# Designing a minibinder against a cyanobacterial MarR regulator

The target is a MarR-family transcriptional regulator from Cyanophyceae, possibly a single domain of the full protein. Its site consists of a helical stretch near the C-terminus, rich in aromatic and aliphatic side chains, and a neighbouring patch of helix and loop. Every structure and binding outcome here is computed, and none has been measured.

Target sequence: MQYPDSTLERAIRAVRCSPFQIKLFVDMQVQRVSLAEIAGASGVDKQYTLQPLTEMGAENALLWLIQVGLLRREVDGQGLTDSFRLTPLGRQLVEKFQQQPWHPPTSVEQFHNLISRWRGVFSV

Starting binder, 67 residues: SEEEEIDELYQMVIKADQLFQYQGNPEKALRILYKALEKIKKSKIDDKELLELIAKMAELITAKAEQ

Folding the sequences together gives this model.
């Protein structure tokens, strides 16, 4: 289960720059979490976010975490759901955070994450 | 200083992105992006990648808002 340093760095930066609190990822260790639970007032009440996100905003932030390999969308007999789970990479990173919490991102780190995310938009 | 100006531009771009992506406020995001473009034009900062990023963000946000 060895990941390249650039893959680990990108995923860690994406989590640190995300609008989500660690509580979301801790809950995902034991169960899937739905978009409806993460967005709006529910997300604040559950301590997933510090302020309410629009449903589209929460989904956009989650999709980036999928693209960097932290999350996957849950599937059932009907196909893809609006629920999300940790990948093996995501579980490893959350466990590391619980041992040694990460610092808040700097402006430079936030800018690098933004560039990385926007480059993905422009390349298609 | 030039470093302080670049950091302020980073903060403006980051805020515009958050407003657009997470807060559903493309109008305020665009206002900030246009202010950032104005700030670069008045500065001695020669950062073509930053300028291009801001312009492309503004273009995409405008297109999305018109849908």
């Amino acid at each position: 289960m060895q990941y390249p340093d650039s893959t680990l760095e990108r995923a860690i930066r994406a989590v640190r720059c995300s609008p989500f609190q660690i509580k979301l990822f801790v809950d995902m260790q034991v169960q899937r979490v739905s978009l409806a639970e993460i967005a709006g007032a529910s997300g604040v009440d559950k301590q997933y976010t510090l302020q309410p996100l629009t449903e589209m905003g929460a989904e956009n932030a989650l999709l980036w975490l999928i693209q960097v390999g932290l999350l996957r969308r849950e599937v059932d007999g009907q196909g893809l759901t609006d629920s999300f789970r940790l990948t093996p990479l995501g579980r490893q990173l959350v466990e590391k955070f619980q041992q040694q919490p990460w610092h808040p991102p700097t402006s430079v780190e936030q800018f690098h994450n933004l560039i990385s995310r926007w480059r993905g938009v422009f390349s298609v | 200083s030039e470093e302080e100006e670049i950091d302020e531009l980073y903060q403006m771009v980051i805020k515009a992105d958050q407003l657009f992506q997470y807060q559903g406020n493309p109008e305020k995001a665009l206002r900030i992006l246009y202010k950032a473009l104005e700030k670069i034009k008045k500065s001695k900062i020669d950062d073509k990648e930053l300028l291009e990023l801001i312009a492309k963000m503004a273009e995409l946000i405008t297109a999305k808002a018109e849908q």

The binder presents helices 1 and 3 to the site. Each mutant is built on the current lead, the best design up to that point, and compared with it.

## The aromatic face around the target's Phe111 and Trp118

The Q21M+L53Q change is predicted to help binding. On helix 1, the binder's Gln21 offers only a hydrogen bond to the target's Asn60. Met21 holds that partner through a backbone hydrogen bond and also lies against the target's Trp118 and Phe122, rings that suit a flexible, nonpolar side chain. On helix 3, Gln53 keeps the target's Phe111 and Leu114 and trades Phe122 for Ile115. Either mutation could supply the gain, and both are carried into the new lead.

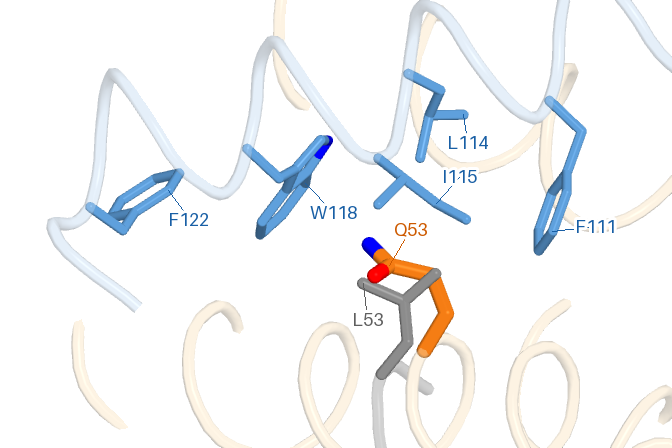
L53Q beside the target's Phe111, Leu114, Ile115 and Phe122, with the old side chain gray, the new one orange and target residues blue. Dashes in these pictures mark polar contacts in a single prediction; only those that persist from model to model count as bonds in the text.

Set against the current lead, Y10Q+I14L is predicted to bind worse. The binder's Tyr10 covers the target's Ser107, Val108 and Phe111, whereas Gln10 reaches only Phe111. Leu14 stays on the target's Gln110 but shifts from Ser107 to Leu114, and the hydrogen bond from the binder's Asp7 to Ser107 disappears. The start of the target helix seems less well held.

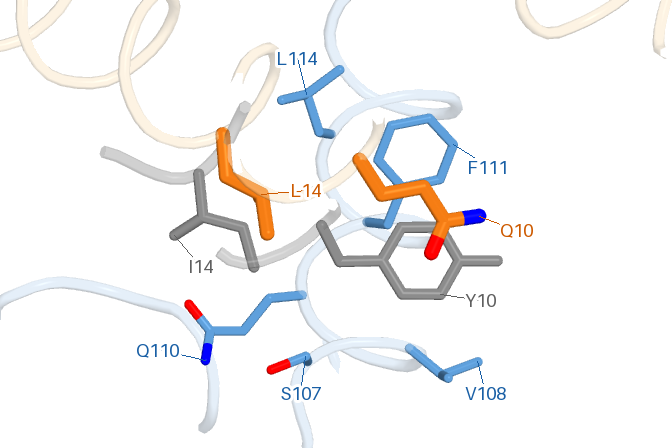
I14L and Y10Q with the target's Ser107, Val108, Gln110, Phe111 and Leu114.

For D7L+I14W+D17F, the prediction is a large loss of binding, and no reliable bound arrangement emerges. The mutations remove the binder's Asp7 hydrogen bond to the target's Ser107, along with Asp17's salt bridge to the target's Arg117 and hydrogen bond to Trp118. Nonpolar side chains cannot replace those bonds, and Trp14 may add crowding, though the causes cannot be separated.

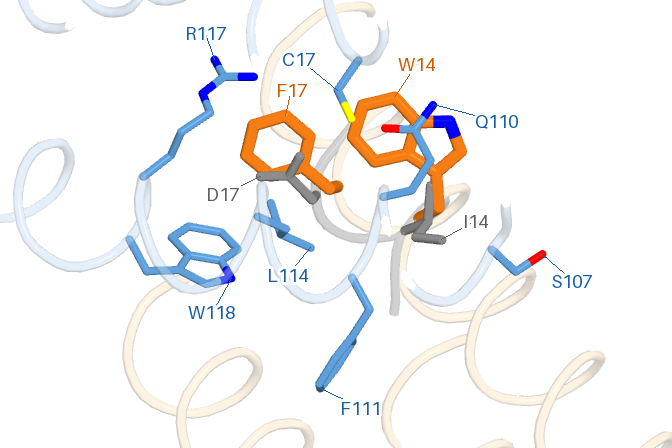
D17F and I14W near the target's Ser107, Gln110, Leu114, Arg117 and Trp118.

The Y10F+M21Q+Q53I change hurts predicted binding. The binder's Phe10 keeps the same partners as tyrosine, so suspicion falls on the other mutations. Gln21 hydrogen bonds to the target's Asn60 but leaves Trp118 and Phe122, while Ile53 gives up the target's Leu114 and Ile115 as it gains Phe122.

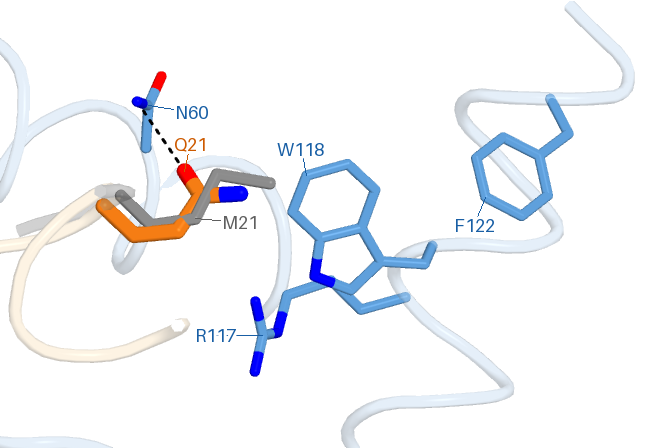
M21Q with the target's Asn60, Arg117, Trp118 and Phe122.

The M21L+Q53N mutant is also expected to bind less well than the current lead. The binder's Leu21 rests on the target's Asn60 and Arg117, away from the rings that methionine reaches. Asn53, a carbon shorter than glutamine, retains only the target's Ile115. Reach and shape appear to matter, since both mutations preserve the general chemistry.

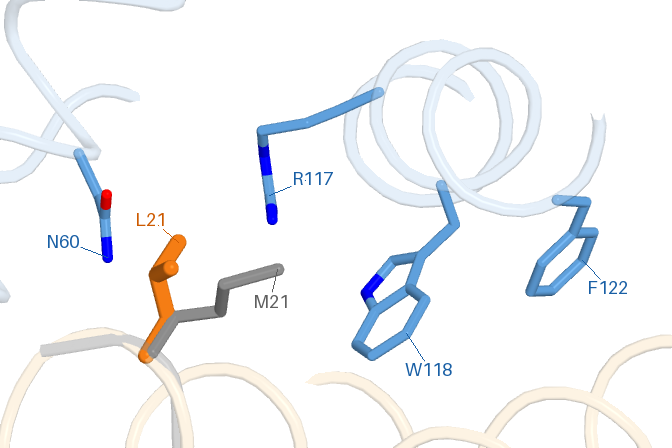
M21L with the target's Asn60, Arg117, Trp118 and Phe122.

With Y10K+M21L+Q53I, the predicted call is reduced binding. The binder's Lys10 touches only the target's Phe111, Leu21 again misses the aromatic rings, and Ile53 moves off Phe111 and Leu114 toward Trp118 and Phe122. The binder's Tyr22 also loses its backbone hydrogen bonding to the target's Thr54. A new salt bridge from the binder's Glu49 to the target's Arg119 is apparently not enough to compensate.

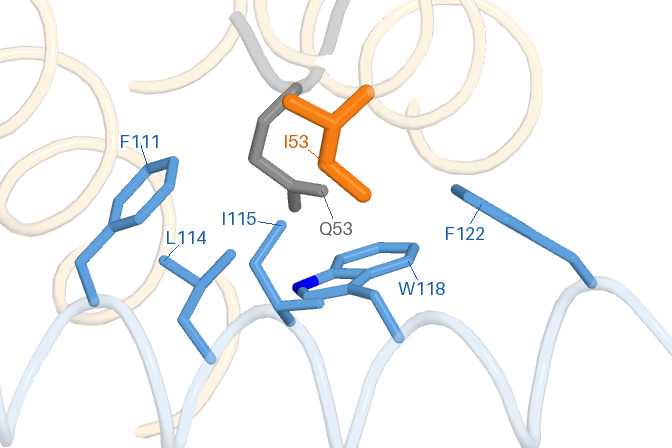
Q53I with the target's Phe111, Leu114, Ile115, Trp118 and Phe122.

The Y10Q+I14Q+M57F change is predicted to hurt binding severely, leaving the binder without a dependable placement. Glutamines replace the binder's nonpolar cover on the target's Ser107 to Phe111 stretch, and a rigid ring replaces Met57, which fits against the target's Leu114 and Trp118. Lost packing and crowding are both plausible, but there are no new contacts to check.

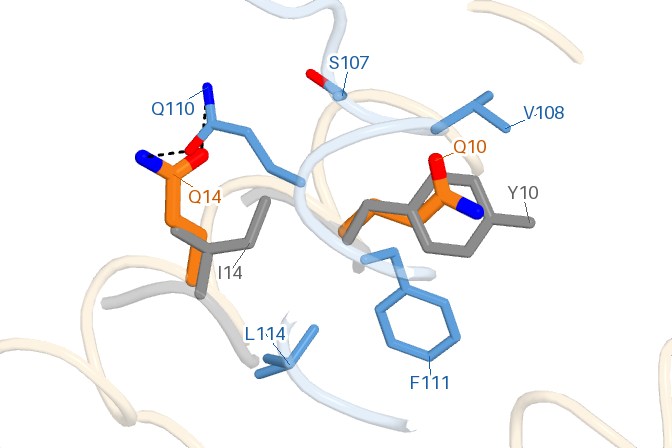
Y10Q and I14Q near the target's Ser107, Val108, Gln110 and Phe111.

Compared with the current lead, Y10L+E49M+L60V is predicted to bind better. The binder's Leu10 covers the target's Ser107, Val108 and Phe111 as tyrosine does, and Val60 keeps leucine's hold on the target's Trp118 and Phe122. Met49 leaves the target's Phe111 but stays on Ile115, removing a charge from a nonpolar surface. Contacts do not expand overall, and the binder's Met21 even slips off Trp118, so the gain may reflect better-matched chemistry. All three mutations enter the lead, with no way to credit any alone.

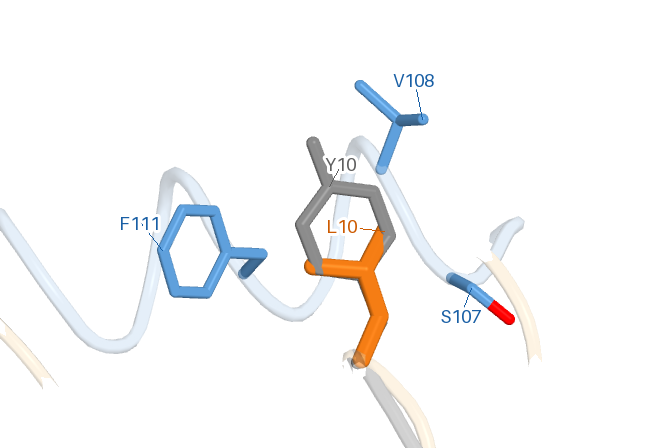
Y10L with the target's Ser107, Val108 and Phe111.

## The edges near the target's Ser107, Thr54 and Asn60

For Q11Y+G24D, the computed result is weaker binding. The binder's Gln11 hydrogen bonds to the target's Ser107, but Tyr11 finds no lasting partner, and the binder's Asp7 loses its bond to that serine too. Asp24, in a binder loop, merely grazes the target's Thr54 and Met56, while the binder's Tyr22 loses a backbone hydrogen bond to Thr54. Disturbing either polar edge could account for the decline.

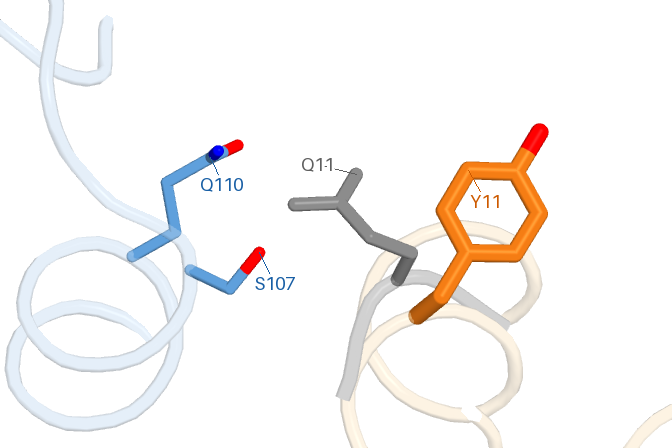
Q11Y with the target's Ser107 and Gln110.

The Y22F+R31E change is neutral for predicted binding. Like tyrosine, the binder's Phe22 lies on the target's Gly57, Asn60 and Ala61 and has a backbone hydrogen bond to Thr54. It exchanges the target's Pro19 for Arg117. Position 31, on binder helix 2, stays clear of the target with either charge, and the lead is unchanged.

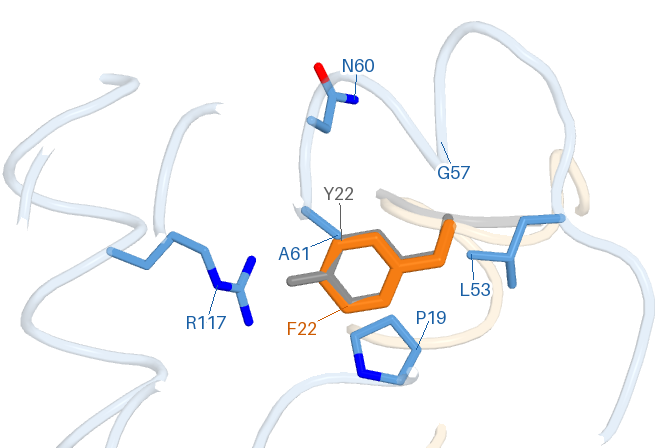
Y22F with the target's Pro19, Gly57, Asn60, Ala61 and Arg117.

The Y22F+E66Q mutant is expected to bind about as well as the current lead. Here the binder's Phe22 keeps the target's Pro19 as well as adding Arg117, and position 66 makes no sustained contact before or after. The tyrosine hydroxyl appears dispensable.

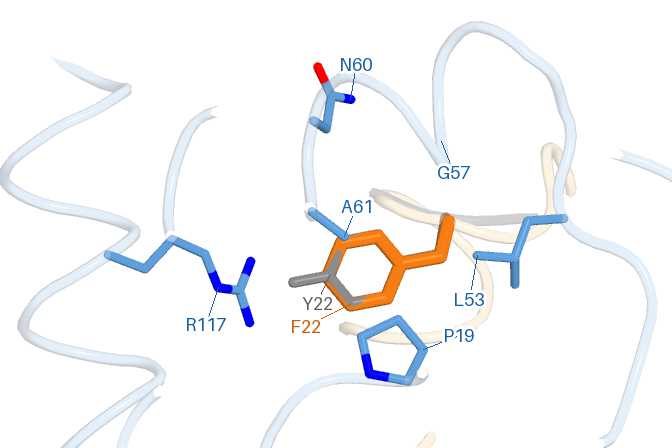
Y22F beside the target's Pro19, Leu53, Gly57, Asn60 and Ala61.

With Y22F+S43A+E52D, the predicted call is little change in binding. The binder's Phe22 occupies the same patch, and positions 43 and 52 lie outside the interface. The binder's Met21 regains the target's Trp118, while its Gln11 loses the bond to the target's Ser107, so that bond may not be essential by itself.

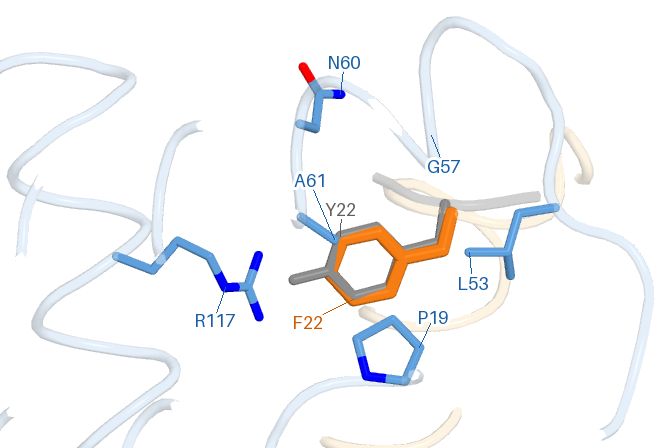
Y22F among the target's Pro19, Gly57, Asn60, Ala61 and Arg117.

The Y22F+K35G change likewise leaves predicted binding about level. The binder's Phe22 repeats its contacts, and position 35 does not engage the target. Glycine can destabilize a helix, but no cost shows here. None of the Phe22 mutants replaces the lead.

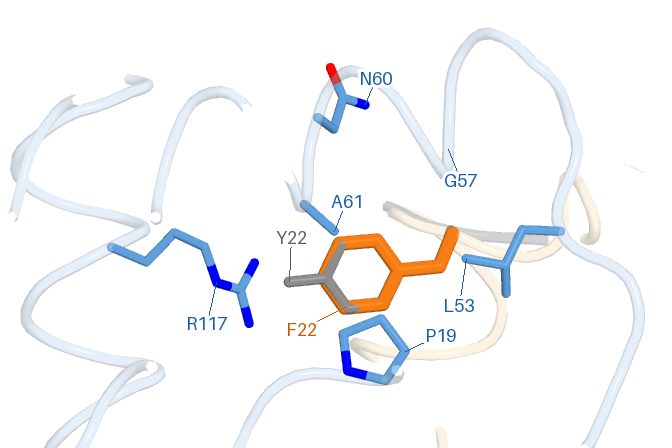
Y22F against the target's Pro19, Leu53, Gly57, Ala61 and Arg117.

Next to the current lead, Q18E+Q23M is judged equivalent in predicted binding. The binder's Gln18 only brushes the target's Gln110, and Glu18 lets go of it. Met23 settles against the target's Gln51 and Leu53, turning a glancing loop contact into a closer one without evident benefit. Neither mutation is kept.

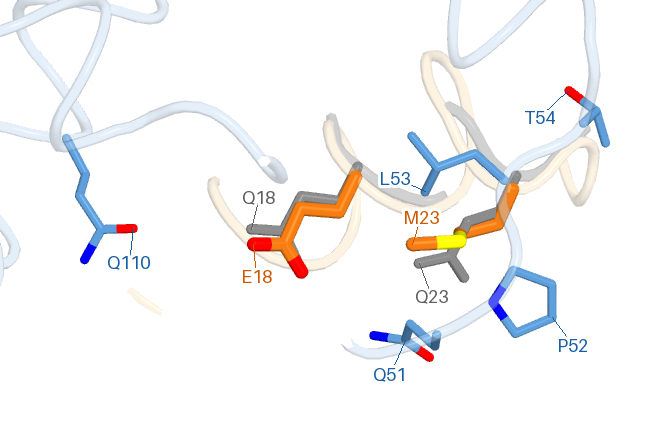
Q23M and Q18E with the target's Gln51, Leu53, Thr54 and Gln110.

## The surface from the target's Ser107 to Ile115

For V13A+Q18E, the prediction is essentially unchanged binding. The binder's Ala13 still touches the target's Phe111 despite being smaller than valine, and Glu18 again has no stable partner. A small side chain seems sufficient at position 13, although the lead retains valine.

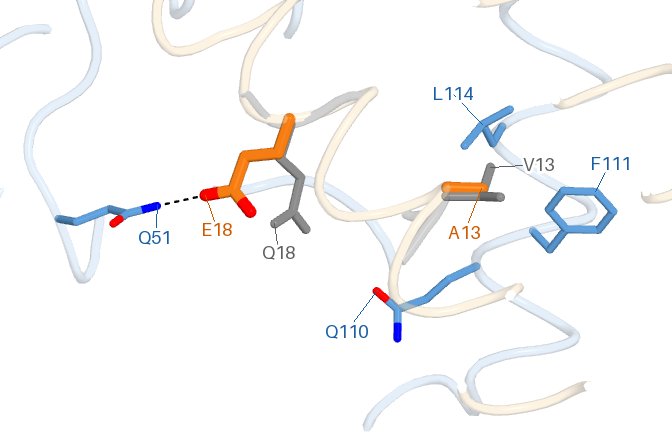
V13A and Q18E with the target's Gln110, Phe111 and Leu114.

The V13W+L50I change is predicted to hurt binding badly. The binder's Trp13 extends beyond the target's Phe111 to Leu114 and Ile115, but Ile50 loses leucine's contact with Phe111. The binder's Leu10 also leaves the target's Ser107 and Val108, and its Met21 leaves Phe122. The bulky indole may wedge the surfaces apart, though L50I could share the blame.

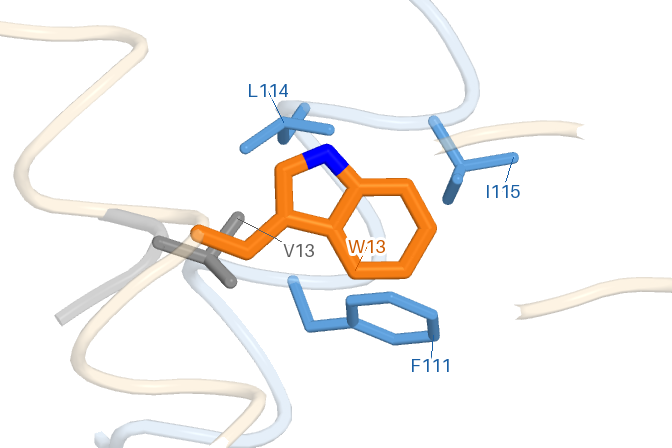
V13W with the target's Phe111, Leu114 and Ile115.

The D7N+L10S+G24L mutant is expected to bind worse than the current lead. The binder's Asn7 fails to keep aspartate's hydrogen bond to the target's Ser107, and Ser10 retains only Phe111, as glutamine and lysine do. Leu24 reaches the target's Met56, but the binder's Tyr22 loses the target's Gly57 and a backbone bond to Thr54. Both ends of helix 1 appear to loosen.

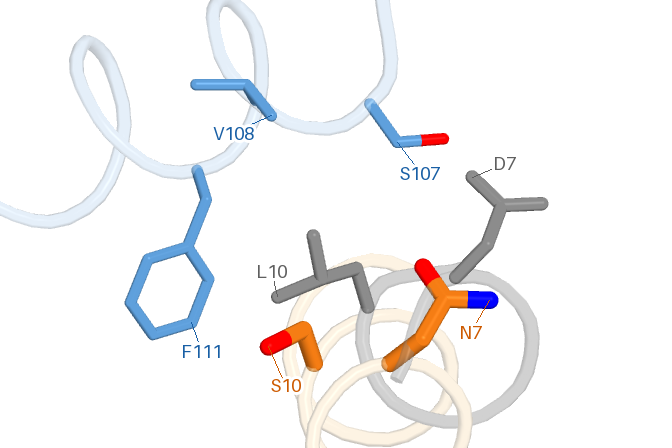
L10S and D7N with the target's Ser107, Val108 and Phe111.

## The whole interface

The best design overall carries Y10L+Q21M+E49M+L53Q+L60V. It is predicted to bind far better than the starting design, and its interface is modelled with confidence.

Final sequence: SEEEEIDELLQMVIKADQLFMYQGNPEKALRILYKALEKIKKSKIDDKMLLEQIAKMAEVITAKAEQ

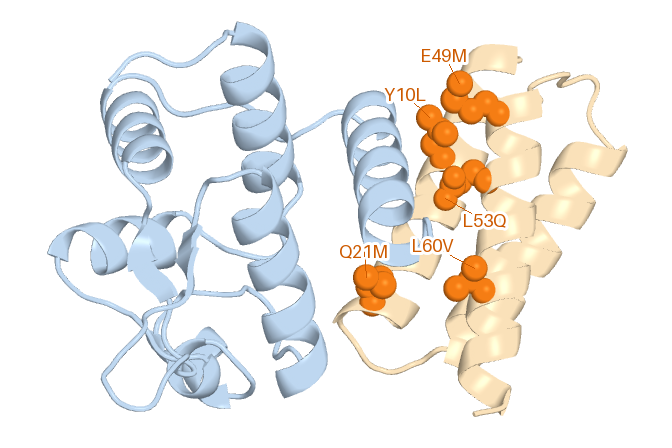
The final complex, with the target pale blue, the binder pale orange and side chains that differ from the start shown as orange spheres.

The predictions favor close, mostly nonpolar cover of the target's Phe111, Leu114, Ile115, Trp118 and Phe122. On binder helix 1, that means a hydrophobic residue such as leucine at 10, a small one at 13, isoleucine at 14, phenylalanine at 20 and methionine at 21. On helix 3, the favored set is Met49, Leu50, Met57, Val60 and Ile61, together with Gln53, whose length appears useful despite its polar tip.

Around this core, the predictions favor keeping the binder's Asp17 paired with the target's Arg117 and Trp118, and the binder's Asp7 and Gln11 facing the target's Ser107. Binder position 22 accepts tyrosine or phenylalanine over the target's Gly57, Asn60 and Ala61, with its backbone bonded to Thr54.

The binder changes to avoid are polar residues at 10, bulky aromatics at 13, 14 or 57, and loss of the aspartates at 7 and 17. Mutants that replace Met21 and Gln53, or Gly24, are also predicted to bind worse. These cautions all rest on combined mutations, so they identify risky changes without establishing the cost of each one.